# Exploring a minibinder for cell division cycle protein 27 homolog

The target is cell division cycle protein 27 homolog.

Target sequence: MATKEELYDQALTHFGNNELETAVTAFNMLVEQYPNDVDGHIGLGHAYERMGRYDDAIEAIKKAIEVDPNDPLNYTSLSMCYQRKGMIQEAEDAMAKSHQLQTGT

Starting binder: SLKKERELMEEKLEVMVKKFSEKAERIFEKTGSPEATQAFKNLAAIITADFIELIEQDKKLEEEEKKRRNQ

Here is the predicted structure of the unmutated complex.
């Protein structure tokens, strides 16, 4: 069985080579075996986002938020996906949450 | 508004890069693994590039709107 780090490295290598469907497959394997790995869910989300599959990206990023609801970086990623879809109010809300978590406001 | 969201994103870029560096340090601290640390840094680089592209695309659209109005 491949280690988490090996699966991660494989997924990011495919992502960096713009082999996006293969990267998604590798990230799905990673999050299936390590469902509490926030970075796996985020990587999957950004792979989907790069493909233009924004609904899938948002779903993956929301899973990252479920695992760690206090990491502002996850809400920044969510805001990016909403902006790609043109959902401006939702993007503003997510970025405001990210800001709130960073500043405590 | 969209303009305020873009300006907040630009401010957040610097904070985001700093938070990625801090998380990389925490990963090494907890795992002792240079491989795990580097894997996270590679992800962070990808996310950072996507964020920069989003900011730059928004700037290009704003500049094109200004040119059309000023012509």
């Amino acid at each position: 069985m491949a280690t988490k780090e090996e699966l991660y490295d494989q997924a990011l290598t495919h992502f960096g080579n713009n082999e996006l469907e293969t990267a998604v497959t590798a990230f799905n394997m990673l999050v299936e075996q390590y469902p509490n790995d926030v970075d796996g869910h985020i990587g999957l989300g950004h792979a989907y986002e790069r493909m233009g599959r924004y609904d899938d990206a948002i779903e993956a990023i929301k899973k990252a938020i479920e695992v760690d609801p206090n990491d502002p970086l996850n809400y920044t990623s969510l805001s990016m996906c909403y902006q790609r879809k043109g959902m401006i109010q939702e993007a503003e809300d997510a970025m405001a949450k990210s800001h709130q978590l960073q500043t405590g406001t | 508004s969209l303009k305020k969201e873009r300006e907040l994103m630009e401010e957040k870029l610097e904070v985001m890069v700093k938070k990625f560096s801090e998380k990389a340090e925490r990963i090494f601290e907890k795992t002792g693994s240079p491989e795990a640390t580097q894997a996270f840094k590679n992800l962070a680089a990808i996310i950072t590039a996507d964020f920069i592209e989003l900011i730059e695309q928004d700037k290009k659209l704003e500049e094109e709107e200004k040119k059309r109005r000023n012509q």

All structures and binding effects described here are computed predictions, not experimental measurements.

## Step 1: Glu53→Lys

Glu53, on the binder's second helix, forms a salt bridge with the target's Arg84. Following Glu53→Lys, the binder is predicted to bind more weakly than the starting design.

The variant cannot be placed reliably on the target, so its contacts are unknown. Putting a positive charge beside an arginine probably turns attraction into repulsion. Glu53 stays.

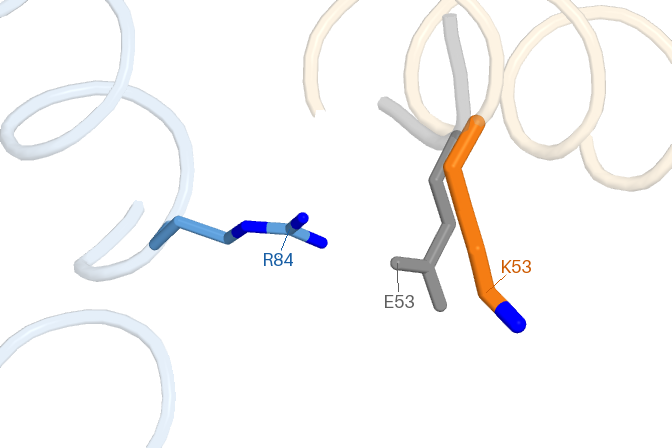
Glu53→Lys near target Arg84, with the variant overlaid on the earlier design's pose, the old side chain in gray, the new one in orange and the target residue in blue. These views use one predicted model apiece and draw its polar contacts as dashes; the text counts only contacts that most of the models share.

## Step 2: Glu5→Leu

The binder's Glu5, on the first helix, rests against the target's Glu92. Predicted binding by the Glu5→Leu variant surpasses that of the starting design.

Leucine still touches Glu92 and adds the target's Gln83, Ile88 and Ala91. Nearby, binder Lys4 meets target Glu92, while binder Leu8 gains contact with target Ala96 and a backbone hydrogen bond to His99. The likely benefit is twofold: an acid no longer faces another acid, and a nonpolar side chain covers a nonpolar patch. Leu5 is carried forward.

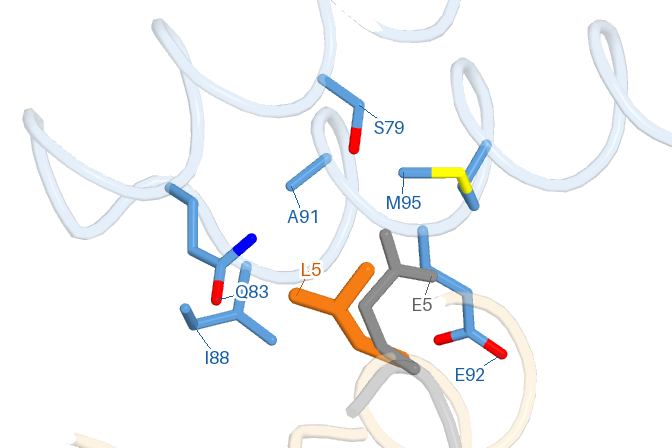
Glu5→Leu among target residues Gln83, Ile88, Ala91 and Glu92.

## Step 3: Ile47→Met

Ile47, midway along the binder's second helix, leans on the target's His46. When it comes to Ile47→Met, modelled binding gets worse than that of the best design so far.

Methionine keeps His46 and also reaches target Ile42, while binder Ala39 and Leu43 pick up target Tyr8. However, binder Asp50 now lies near the target's similarly charged Glu49. That repulsion, or the cost of holding a flexible methionine still, may outweigh the added contacts. Ile47 is retained.

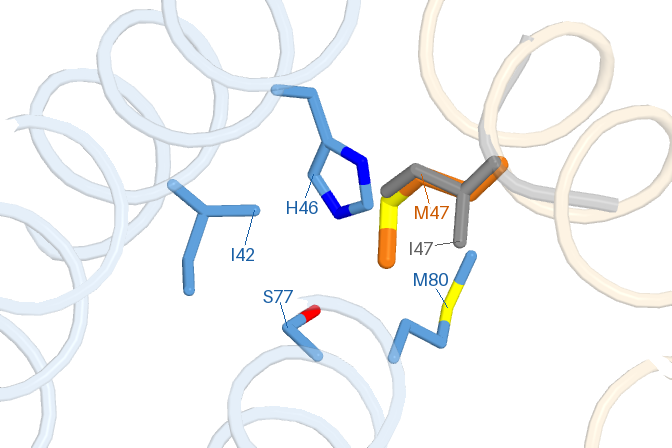
Ile47→Met with the target's Ile42, His46, Ser77 and Met80.

## Step 4: Met16→Tyr

On the binder's first helix, Met16 touches the target's Leu73. In the presence of Met16→Tyr, computed binding appears diminished.

The ring contacts both Leu73 and Thr76 of the target. Meanwhile, binder Leu8 loses its contact with target Ala96 and its hydrogen bond to His99, and binder Asp50 again approaches target Glu49. A bulky, rigid ring may nudge the helices out of their preferred fit. The design keeps methionine.

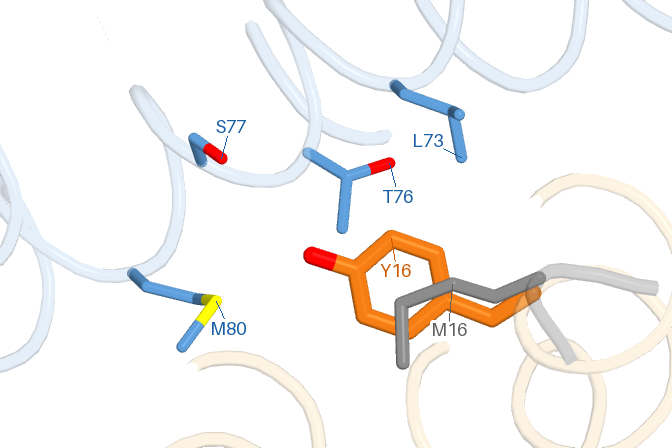
Met16→Tyr alongside target Leu73, Thr76, Ser77 and Met80.

## Step 5: Gln57→Lys

In the best design so far, Gln57 on the second helix only grazes the target's Arg84. If the binder takes on Gln57→Lys, its engagement with the target is expected to stay about the same.

Lysine finds no lasting partner. Binder Leu5 also slips off target Ile88, and binder Phe20 off target Leu73, without an evident cost. Position 57 probably lies far enough toward the edge for lysine to point into water. The change is not kept.

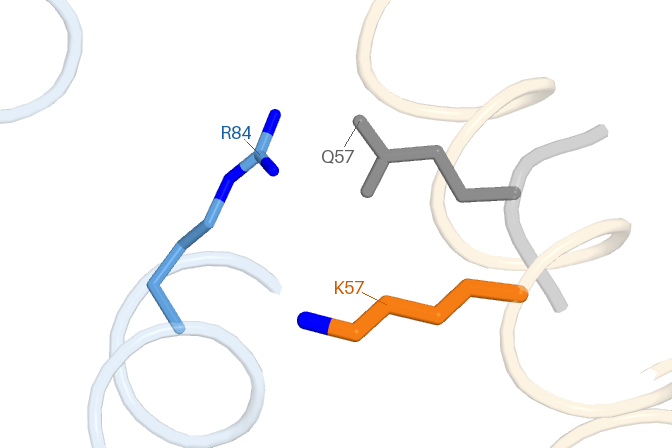
Gln57→Lys and the target's Arg84.

## Step 6: Lys23→Asn

Lys23, on the binder's first helix, makes a salt bridge with the target's Asp39. Following Lys23→Asn, the binder is predicted to hold the target more weakly.

Asparagine merely brushes target Leu73. Contacts also disappear between binder Lys12 and target Gln102, and between binder Met16 and Leu73. The simplest explanation is that a short, neutral side chain lacks both the reach and the charge to pair with Asp39. Lys23 remains.

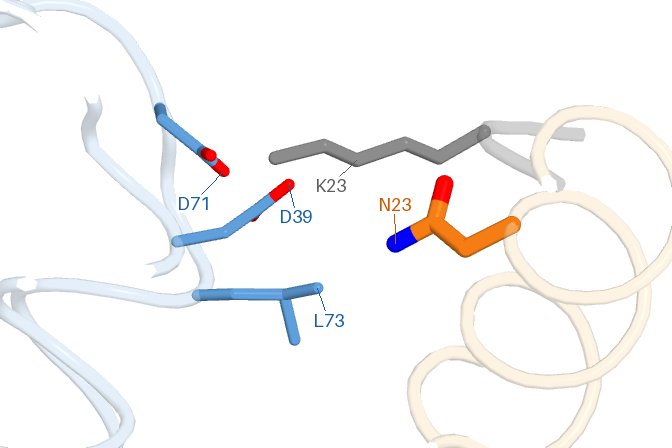
Lys23→Asn near target residues Asp39, Asp71 and Leu73.

## Step 7: Ala36→Gln

Ala36 sits near the start of the binder's second helix, against the target's Glu5. Computed binding by the Ala36→Gln variant resembles that of the best design so far.

Glutamine keeps that contact and adds a hydrogen bond to the same glutamate, while binder Ala39 gains target Tyr8. The new bond may simply replace ones that both partners could make with water, leaving little net gain. Alanine stays in place.

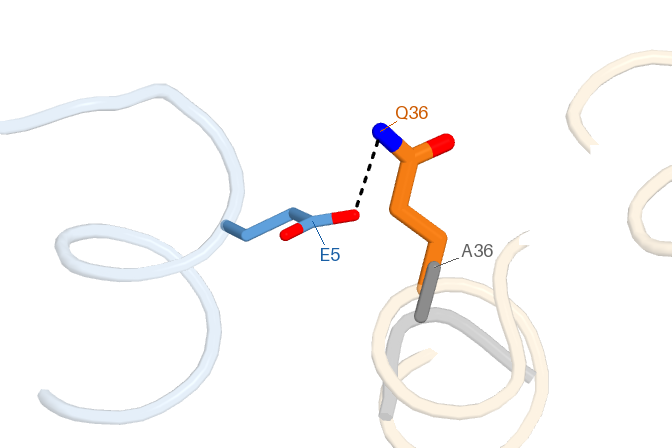
Ala36→Gln beside the target's Glu5.

## Step 8: Ser1→Leu

Ser1, in the loop at the binder's N-terminus, has a backbone hydrogen bond to the target's Glu92. With Ser1→Leu, predicted binding gets worse.

Leucine makes only glancing contact with target Ile88, Gln89 and Glu92, and the hydrogen bond is gone. Binder Leu5 also loses Ile88, and binder Leu8 loses its bond to target His99. Serine often stabilizes the start of a helix, so replacing it may loosen this end of the binder. Ser1 is retained.

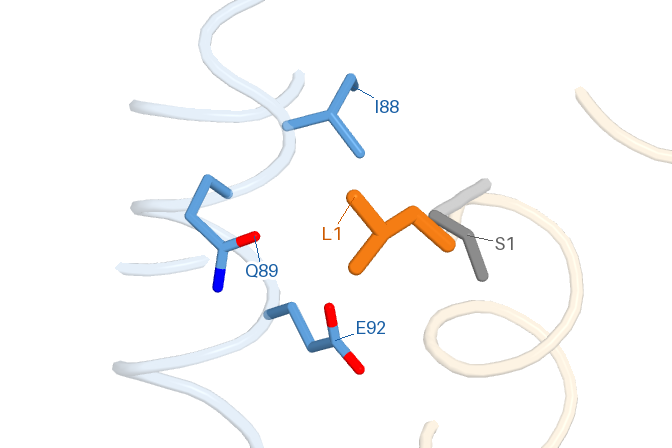
Ser1→Leu with target Ile88, Gln89 and Glu92.

## Step 9: Asn42→Leu

Asn42, on the binder's second helix, just reaches the target's Leu12. In the presence of Asn42→Leu, modelled binding appears essentially unaffected.

The new leucine settles against Leu12, and binder Ala39 gains contact with target Tyr8. Pairing two leucines looks chemically sensible, and the contacts do not explain why it brings no benefit. The design continues with Asn42.

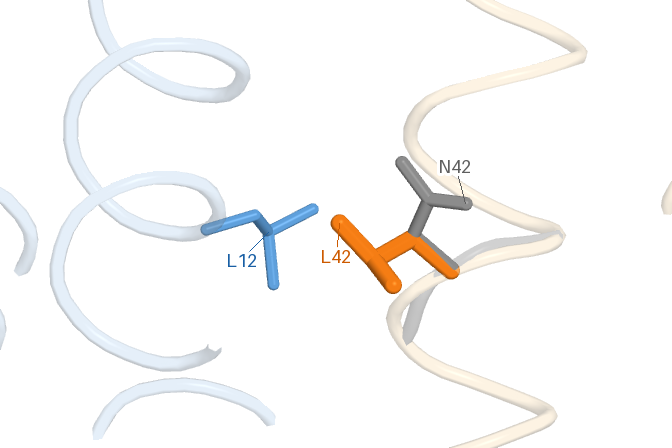
Asn42→Leu next to the target's Leu12.

## Step 10: Asp50→Pro

Asp50 lies within the binder's second helix and forms a salt bridge with the target's Arg50. If the binder takes on Asp50→Pro, its engagement with the target is expected to be severely impaired.

No dependable bound arrangement emerges for this variant. Proline removes the negative charge, and it also lacks the backbone hydrogen that a helix needs for its internal bonding. It probably both breaks the salt bridge and distorts a helix that carries much of the interface. Asp50 stays.

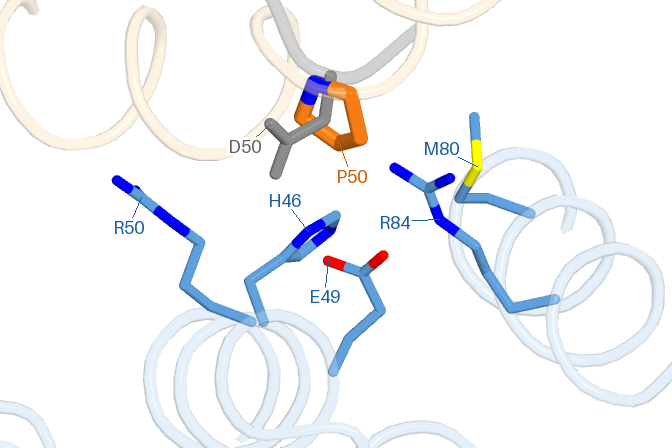
Asp50→Pro with target residues His46, Glu49, Arg50 and Arg84.

## Step 11: Lys12→Asp

Lys12, on the binder's first helix, lies against the target's Thr76, Met95 and Gln102, and hydrogen-bonds to Ser98 and Gln102. Following Lys12→Asp, the binder is predicted to bind much more strongly.

Aspartate touches target Met95, His99 and Gln102, with a hydrogen bond to His99, while binder Leu8 gives up its own bond to that histidine. Binder Lys19 gains target Pro72, and binder Ala39 gains target Tyr8. Despite its contacts, the long, positive lysine may be costly to fit here, so its removal could matter more than the new bond. Asp12 joins Leu5 in the best design so far.

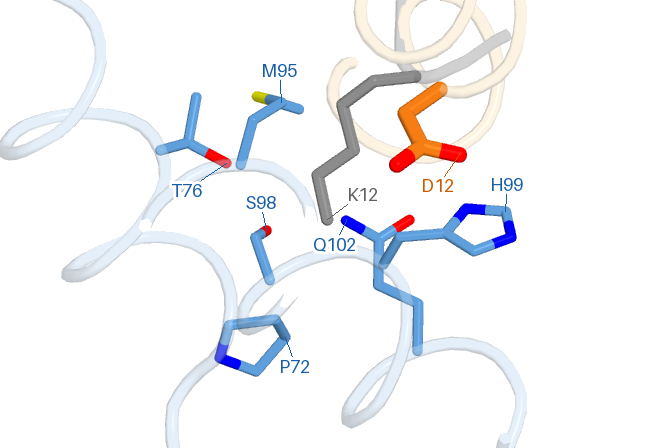
Lys12→Asp among the target's Thr76, Met95, Ser98, His99 and Gln102.

## Step 12: Leu43→Phe

Leu43, on the binder's second helix, contacts the target's Tyr8, Leu12 and Gly43. Modelled binding by the Leu43→Phe variant surpasses that of the best design so far.

Phenylalanine keeps Leu12 and Gly43, trading Tyr8 for the target's Phe15 and His46. Because glycine has no side chain, Gly43 plausibly leaves a hollow that the larger ring fills, with aromatic neighbors alongside.

Elsewhere, binder Lys30 and Thr31 meet target Glu5, the lysine through a salt bridge, which may also help. Binder Ala39 and Phe40 let go of target Tyr8 and Asp39, respectively. Phe43 is carried forward.

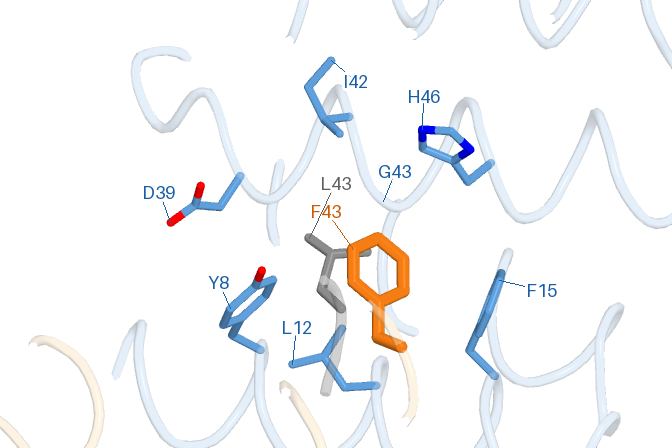
Leu43→Phe surrounded by target Tyr8, Leu12, Phe15, Gly43 and His46.

## Step 13: Lys4→Arg

Lys4, early in the binder's first helix, rests on the target's Glu92. When it comes to Lys4→Arg, predicted binding stays about where it was.

Arginine touches the same glutamate, and the other contacts are unchanged. Both side chains are long and positive, so they probably do the same job. Lys4 remains.

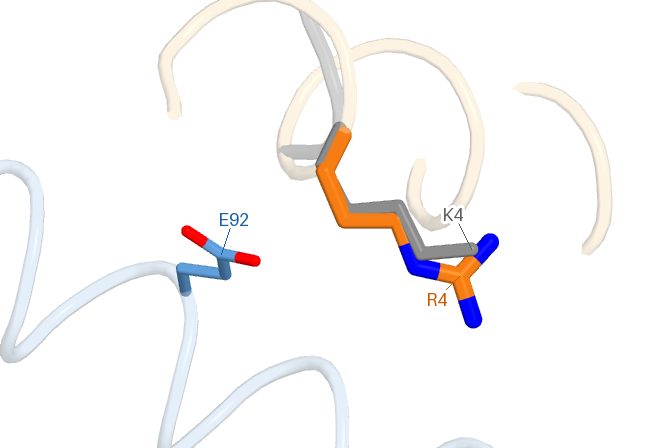
Lys4→Arg beside the target's Glu92.

## Step 14: Leu54→Asn

Leu54, on the binder's second helix, nestles among the target's Met80, Gln83 and Arg84. In the presence of Leu54→Asn, computed binding appears diminished.

Asparagine keeps Gln83 and hydrogen-bonds to Arg84, but loses Met80. Binder Glu11 and Asp12 gain hydrogen bonds to target His99 and Gln102, respectively, although Asp12 no longer fits closely against either. These polar links apparently cannot make up for burying leucine against methionine. The design keeps Leu54.

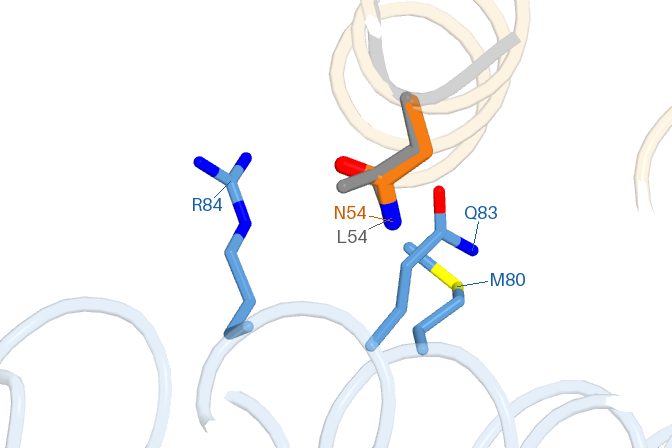
Leu54→Asn with target Met80, Gln83 and Arg84.

## Step 15: Asp12→Gly

Back on the binder's first helix, Asp12 touches the target's Met95, His99 and Gln102 and hydrogen-bonds to His99. If the binder takes on Asp12→Gly, its engagement with the target is expected to be preserved.

Glycine only skims Gln102, while binder Glu11 switches from resting against His99 to hydrogen-bonding with it. That may compensate, but the result also suggests that the large gain in step 11 comes mainly from removing lysine. With no clear advantage to glycine, Asp12 stays.

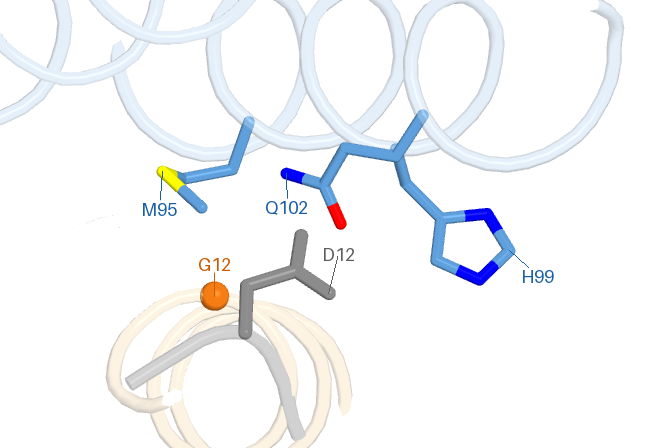
Asp12→Gly near the target's Met95, His99 and Gln102.

## Step 16: Leu5→Val

Leu5, on the binder's first helix, now contacts the target's Gln83, Ile88, Ala91, Glu92 and Met95. Following Leu5→Val, the binder is predicted to bind more weakly.

Valine keeps Gln83, Ala91 and Glu92 but misses Ile88 and Met95. Binder Met9 also loses target Gln83, and binder Ile47 loses target Met80. This patch seems to need reach as well as nonpolar character, and valine's lower preference for helices may add to the cost. Leu5 is retained.

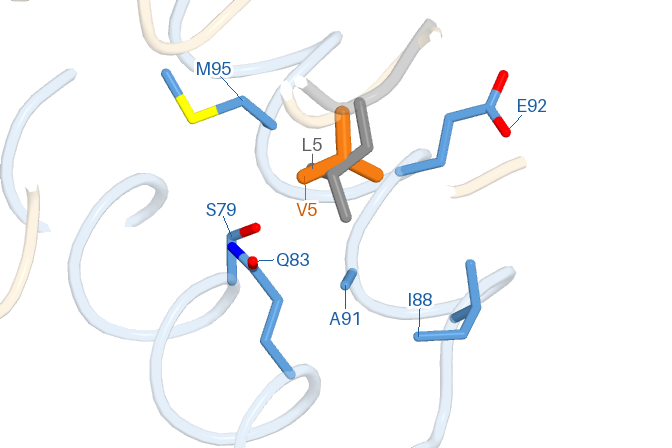
Leu5→Val among target Gln83, Ile88, Ala91, Glu92 and Met95.

## The resulting design: Glu5→Leu, Lys12→Asp and Leu43→Phe

The best design overall combines these three changes and is predicted to bind far better than the starting binder, with a confidently modelled interface.

Final sequence: SLKKLRELMEEDLEVMVKKFSEKAERIFEKTGSPEATQAFKNFAAIITADFIELIEQDKKLEEEEKKRRNQ

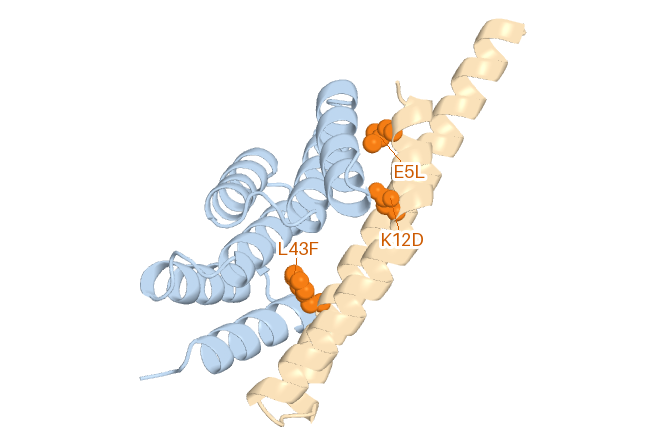
The whole final complex, with the target in pale blue, the binder in pale orange and the side chains of Leu5, Asp12 and Phe43 as orange spheres.

## What this target wants from a binder

The predictions favor nonpolar side chains sized to their sites. On the binder, that means leucine at 5 to reach target Ile88 and Met95, phenylalanine at 43 over target Gly43, and leucine at 54 against target Met80. Bigger is not always better, since binder Met16 beats tyrosine, and flexible methionine is no substitute for Ile47. Binder Leu8, Phe20 and Phe51 also line the interface, though they are untested here.

The predictions also favor complementary charges: binder Lys23 opposite target Asp39, and binder Asp50 and Glu53 opposite target Arg50 and Arg84. Binder position 12 does best with a short residue that lacks positive charge, either aspartate or glycine, and position 1 prefers serine to leucine. The changes tried at binder positions 4, 36, 42 and 57 make little difference.

For stronger predicted binding, avoid lysine at binder positions 12 and 53, glutamate or valine at 5, asparagine at 23 or 54, and especially proline at 50, inside the second helix.